# Mutating a minibinder against a DUF4286 family protein

The target was a DUF4286 family protein from Pseudomonadota, or possibly one domain of it.

Target sequence: MGDTKTTLVEFVVQGPAPDEWRMVLVEQGPWAPPLDGHLSRLQDRMYGCVEAALDGQLAERFPQSHGQHVVIQIDCYDLPRREVEEFFDRFSQGVFKYPDYRDALVASPFVKTLRFEIAFDADDRT

Its binding site combined a β-sheet surface, an exposed strand and neighbouring helices. The binder was a 77-residue miniprotein.

Starting sequence: MEENDKKLNEIIERKQNGEFAPGEPIEVPFPLNEKQALKAILYLAPKERQKAYIKTAKKLFKKVPGIMGIAQQFKRR

Folding the sequences together gives this model.
């Protein structure tokens, strides 16, 4: 049994801009309280995506993404919106304030920009 | 696209024949159009995740013509 930790990314797409690549995470609830374990897992997934983009793993598997824009997209289903949006805002606004991640982004030949998007689908009842 | 249909059907048949360990990454052909991606989800993804995966895939296909990867695993560190 391998000890290597991995991050699962449900979809990788190119677009809608031709120089934009998306690493798409799908989070499906319900999340039973307490939320801290669930949020810690989501945080770990988001760090994993950031690392894979910046260290060239994404570009190795998808060579056309080399040097292009990357979006880490989170699609949420049946999750507590307020708590998850609050976490997402903190993470997305703060991750590149850490010197190690900021310097990695600036130095990376694999990623031109890296940003985050989140969406909730509370209307699946309709 | 025809070639990806045949490759996808072969992978599905291998799954049905028990050729993949639980949790083993399954390499599917790419790119996949919407019909192919939905088929991959229905036959290859865990049943409890299929509804959410299908909803996200349909949203993506409103913006993009194909999916370049499904269930990609990247190493930490």
């Amino acid at each position: 049994m391998g000890d290597t930790k991995t991050t699962l990314v449900e979809f990788v797409v190119q677009g809608p801009a031709p120089d934009e690549w998306r690493m798409v995470l799908v989070e499906q609830g319900p999340w039973a309280p307490p939320l801290d374990g669930h949020l810690s897992r989501l945080q770990d997934r988001m760090y994993g995506c950031v690392e894979a983009a910046l260290d060239g793993q994404l570009a190795e598997r998808f060579p056309q993404s080399h040097g292009q824009h990357v979006v880490i997209q989170i699609d949420c289903y049946d999750l507590p919106r307020r708590e998850v949006e609050e976490f997402f805002d903190r993470f997305s606004q703060g991750v590149f304030k850490y010197p190690d991640y900021r310097d990695a982004l600036v130095a990376s030949p694999f990623v031109k920009t890296l940003r985050f998007e989140i969406a909730f689908d509370a209307d699946d009842r309709t | 696209m025809e070639e990806n249909d045949k490759k996808l059907n072969e992978i599905i048949e291998r799954k049905q024949n028990g050729e993949f360990a639980p949790g083993e990454p399954i390499e599917v052909p790419f790119p996949l159009n919407e019909k192919q991606a939905l088929k991959a989800i229905l036959y290859l993804a865990p049943k409890e995740r299929q509804k959410a995966y299908i909803k996200t895939a349909k949203k993506l296909f409103k913006k993009v013509p194909g999916i370049m990867g499904i269930a990609q695993q990247f190493k930490r560190r």

The binder's third helix lay against the sheet around target F11, while two short binder strands paired with the target's backbone. Every structure described here, and every gain, loss or tie in binding, was computed rather than measured. Each variant was compared with the template, the best design up to that point.

## F74Q

If tested, F74Q would be expected to fall far behind the template. In the binder's second strand, F74 had hydrogen-bonded to the backbone of target T7 and nestled among target V9, M23, A52, Q57, L58 and R61. Glutamine held no stable contact and the binder shifted, suggesting that a polar amide could not replace the ring in this largely hydrophobic pocket. F74 stayed.

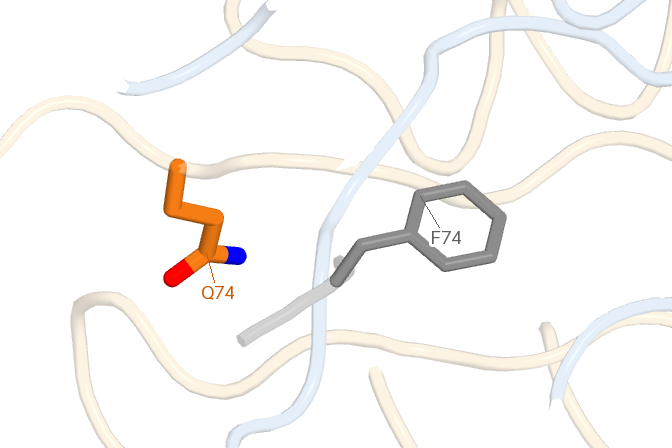
F74Q, with the old binder overlaid on the new pose, the old side chain gray and the new orange; target residues, blue in close-ups, are too distant to appear here. Only one of the repeated predictions is pictured each time, with dashes for its possible hydrogen bonds; the text counts only contacts that most of the models share.

## V64Y

The predicted verdict on V64Y was weaker binding. The binder's loop valine had rested against target V13 and G15. Tyrosine kept both, reached target P16 and hydrogen-bonded to target R22. Other contacts formed elsewhere, although binder T56 lost its packing against target D75. These mostly added contacts did not explain the decline. The mutation was dropped.

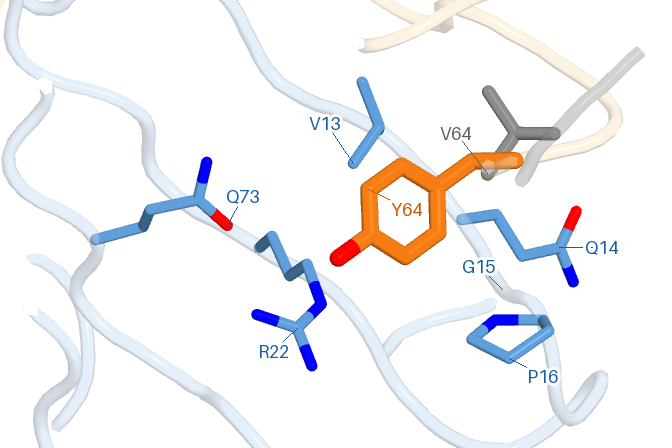
V64Y beside target V13, G15, P16 and R22.

## K75H

In the model, K75H seemed to bind about as strongly as the template. Histidine lost lysine's contact with target T4 but preserved the backbone hydrogen bond to target Q57, which needs no particular side chain. The template was unchanged.

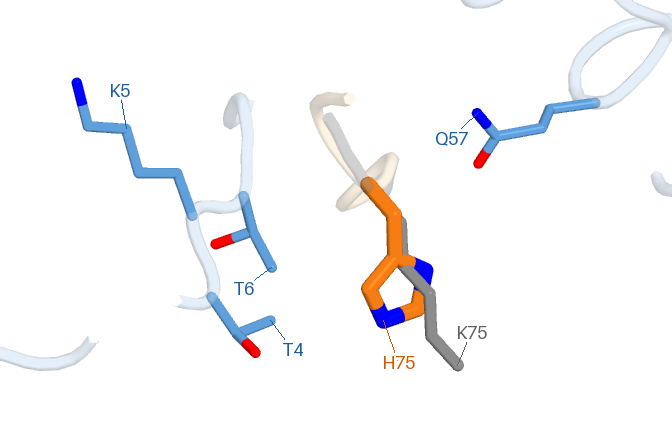
K75H with target T4 and Q57.

## M68Q

When M68Q entered the binder's first strand, predicted affinity held. Like methionine, glutamine paired with the backbone of target V12 and lay against target V13, W21 and F62. Its similar length probably sufficed despite its polarity. M68 was retained.

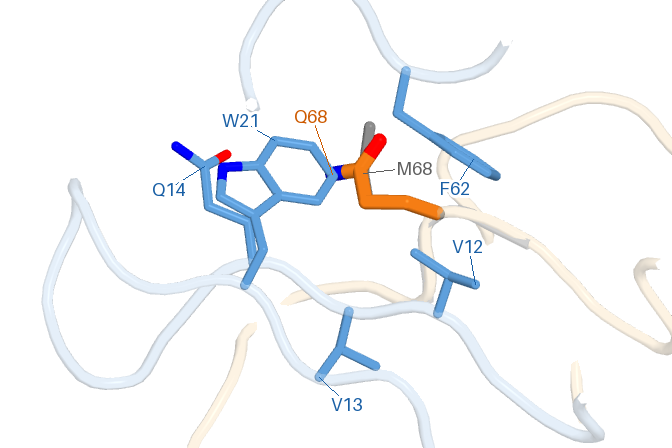
M68Q among target V12, V13, W21 and F62.

## G66Y

With G66Y, the binder was predicted to hold the target more tightly. This loop position only grazed target V13 before and after, so direct contacts did not explain the gain. Replacing a flexible glycine may have steadied the loop. G66Y joined the template.

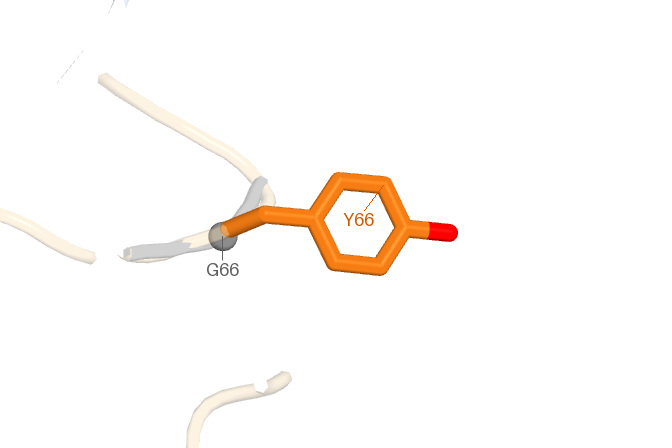
G66Y, with no target residue near enough to draw.

## Q72L

Next came Q72L, computed to be about as tight a binder as the new template. Leucine kept the backbone pairing with target V9 and the packing against target V12 and F62, but could not hydrogen-bond to target R61. That arginine also lost contact with binder F74 and gained a salt bridge to binder E27, perhaps compensating. Q72 stayed.

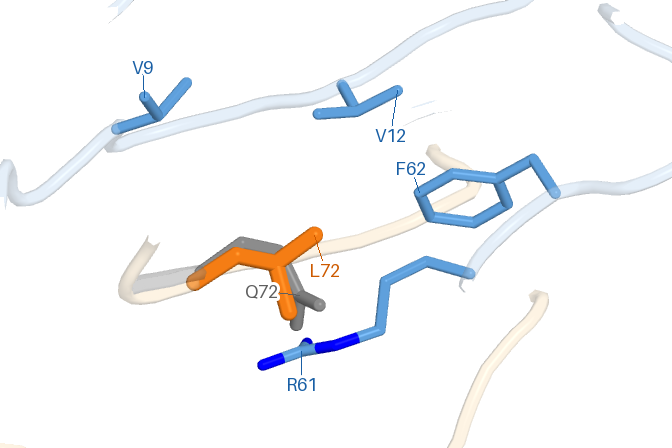
Q72L with target V9, V12, R61 and F62.

## F74N

In a test, F74N would be expected to trail the template. Asparagine preserved the backbone bond to target T7, but of the pocket that phenylalanine had filled, it touched only target A52. As with glutamine, losing hydrophobic packing was the likely cost, and here strand pairing survived without preventing the decline. The mutation was discarded.

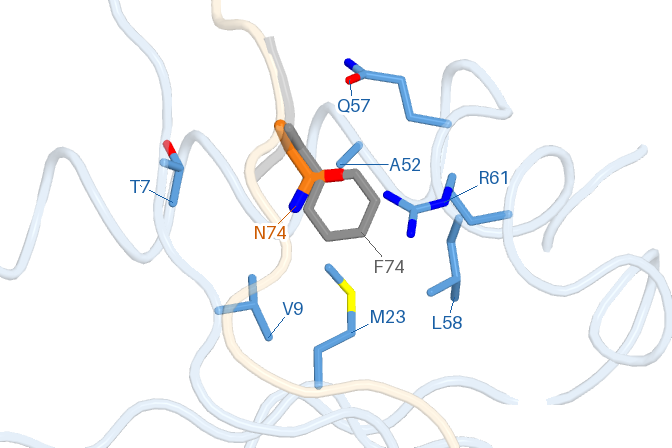
F74N with target T7, V9, M23, A52 and L58.

## M68L

For M68L, the computed verdict was steady binding. Leucine reproduced methionine's contacts with target V12, V13, W21 and F62 and added target Q14. Three different side chains had now served similarly, suggesting a tolerant position held partly by its backbone. The template kept methionine.

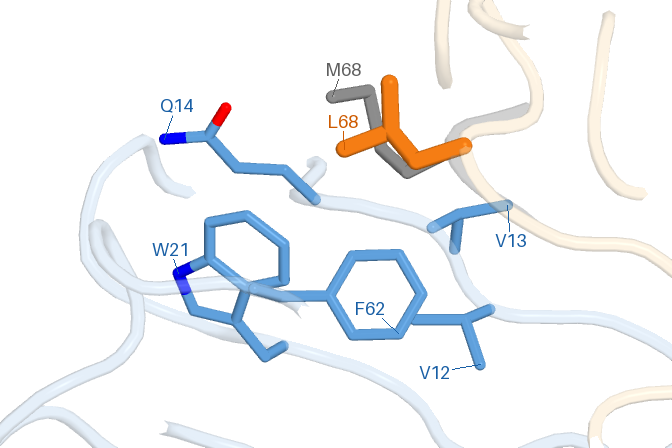
M68L beside target V13, Q14, W21 and F62.

## Q73R

The modelled Q73R variant seemed to bind about as well as the template. Arginine exchanged a hydrogen bond to target T6 for packing against target L8, keeping the backbone bond to target R61. Binder R77 also lost a salt bridge to target D55. The changes apparently balanced or mattered little, and Q73R was not adopted.

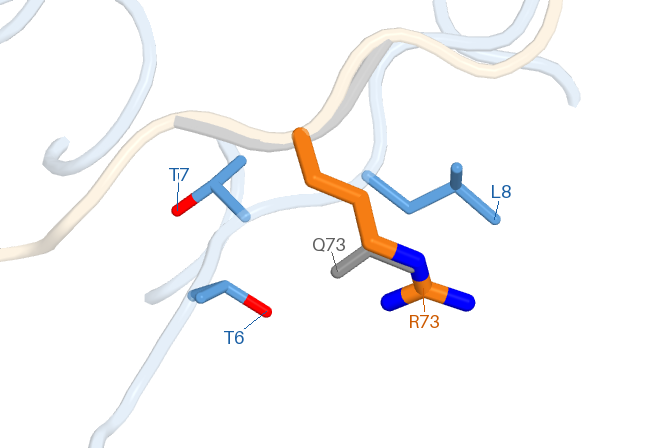
Q73R alongside target T6, T7 and L8.

## K63M

Putting K63M at the end of the binder's third helix left predicted affinity about the same. Lysine had only brushed target P16, whereas methionine settled against it. That nonpolar contact was perhaps too peripheral to matter, and K63 remained.

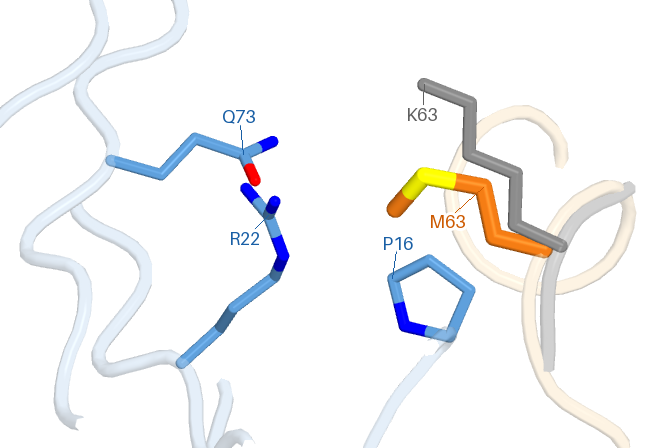
K63M near target P16, R22 and Q73.

## I67L

With I67L, the modelled binder appeared to bind just as tightly. Isoleucine had touched target F11 and V13; leucine kept only F11, while binder M68 gained packing against target V12. The loop apparently accommodated either hydrophobic shape. I67 was kept.

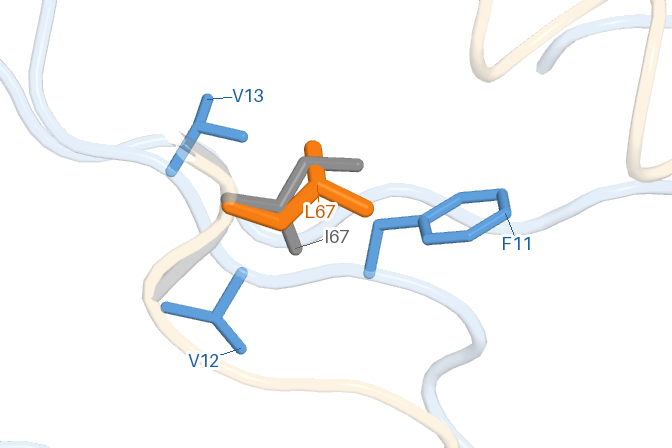
I67L with target F11, V12 and V13.

## Q36R

Evaluating Q36R gave a binder predicted to be tighter than the template. Neither residue at this second-helix position contacted the target consistently. Elsewhere, binder P25 met target L8, binder Y53 met target F11, and binder E27 formed a salt bridge with target R61, while binder R77 lost its bridge to target D55.

The effect was presumably indirect. However, the P25 and E27 contacts had also appeared in variants that did not improve, so the cause remained uncertain. Q36R was carried forward with G66Y.

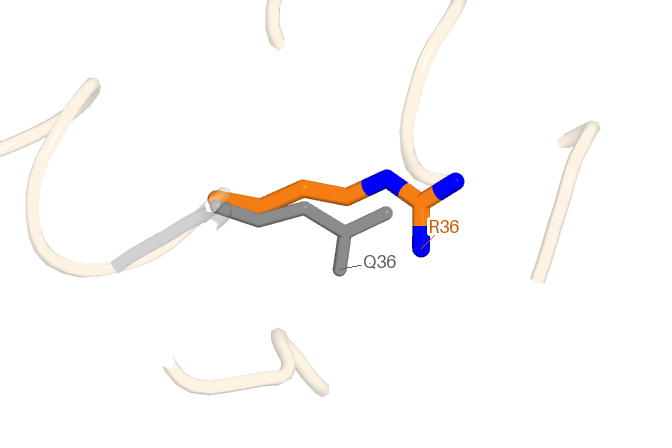
Q36R, with no target residue close enough to show.

## K59F

If tested, K59F should finish level with the updated template, according to the prediction. Phenylalanine gave up lysine's salt bridge to target D75 and leaned against target R125, while binder L60 lost contact with target V13. Aromatic rings can interact favorably with arginine, which may have offset the losses. K59 stayed.

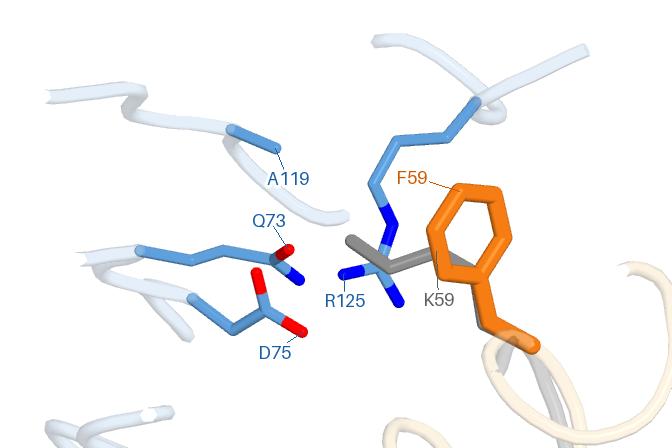
K59F with target D75, A119 and R125.

## K75V

The predicted verdict on K75V was unchanged binding. In this template, lysine made only the backbone hydrogen bond to target Q57, and valine did likewise. Together with K75H, this suggested that the side chain contributed little. The mutation was set aside.

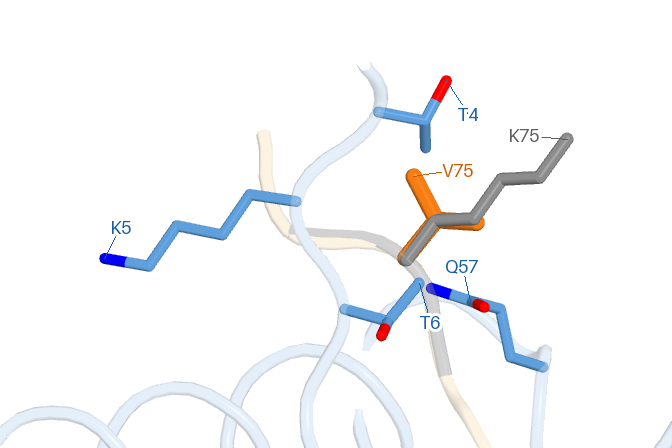
K75V near target T4, K5, T6 and Q57.

## K55E

By computation, K55E seemed to bind about as strongly as the template. Both side chains rested against target Y77, but glutamate placed a negative charge near target D124. Any repulsion was apparently mild, perhaps because the target's tail could move. K55 remained.

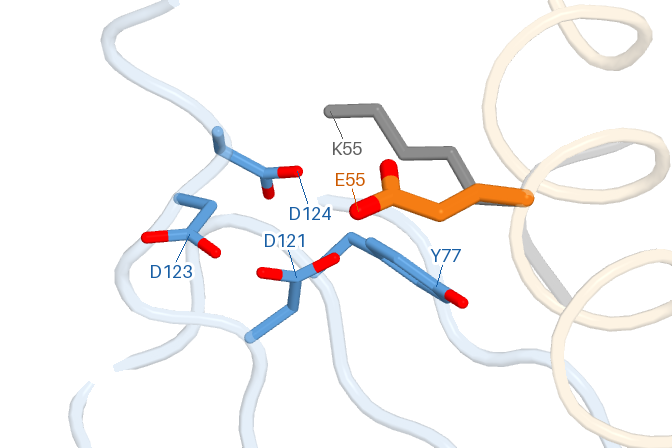
K55E with target Y77, D121, D123 and D124.

## R76E

When R76E went into the binder, predicted affinity held. Arginine had formed salt bridges with target D44 and E51 and touched target G48. Glutamate lost these, kept the backbone pairing and packing with target K5, and gained contact with target T6 and a hydrogen bond to target T7. The bridges were apparently replaceable, but the template kept R76.

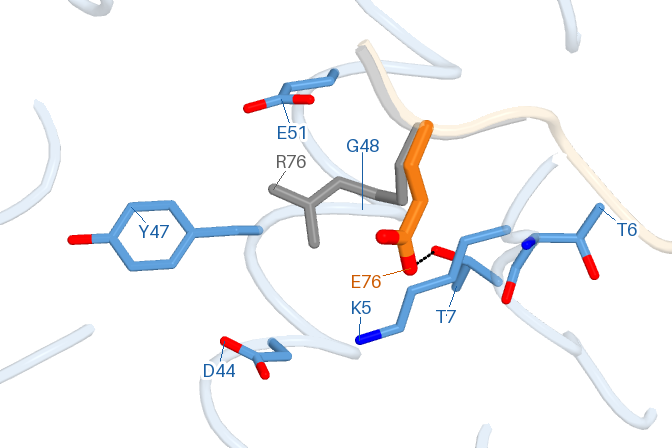
R76E among target K5, T6, T7, D44 and E51.

## R76I

With R76I, the binder was modelled as binding just as tightly. Isoleucine also gave up arginine's salt bridges, while keeping the backbone bond to target K5 and lying against target K5 and T6. All three residues shared that bond, which plausibly mattered more than charge. R76I was not adopted.

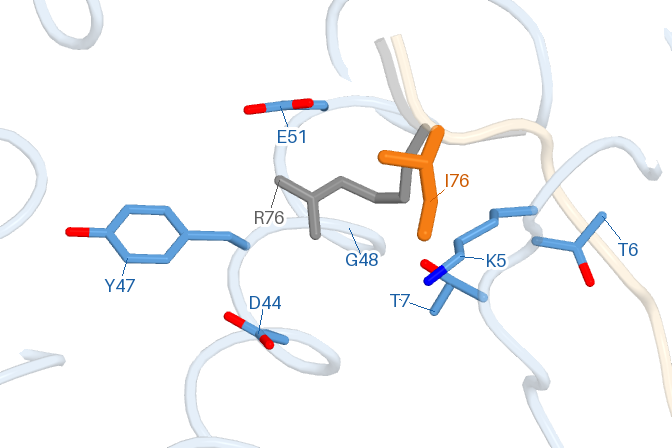
R76I among target K5, T6, D44 and E51.

## The resulting design and the target's preferences

The best design was Q36R/G66Y, predicted to bind far better than the starting binder.

Final sequence: MEENDKKLNEIIERKQNGEFAPGEPIEVPFPLNEKRALKAILYLAPKERQKAYIKTAKKLFKKVPYIMGIAQQFKRR

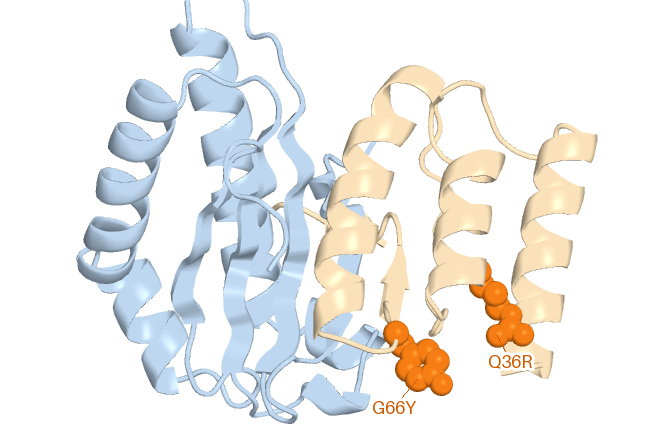
The final complex, with the target pale blue, the binder pale orange and the Q36R/G66Y side chains as orange spheres.

The predictions favored a large hydrophobic side chain at binder position 74, filling the pocket around target V9, M23 and L58, although phenylalanine was compared only with polar amides. The modelled interface also rested on backbone pairing along binder residues 68–76 and on binder I41, Y53, T56, A57, L60, I67 and I70 surrounding target F11. Of that cluster, only I67 was varied, and it accepted leucine.

Tyrosine at binder position 66 and arginine at 36 were favored despite little or no direct contact. Binder positions 55, 59, 63, 68, 72, 73, 75 and 76 tolerated the replacements tried, even where salt bridges disappeared. The predictions favored keeping compact valine over bulky tyrosine at 64 and, above all, avoiding polar amides at 74.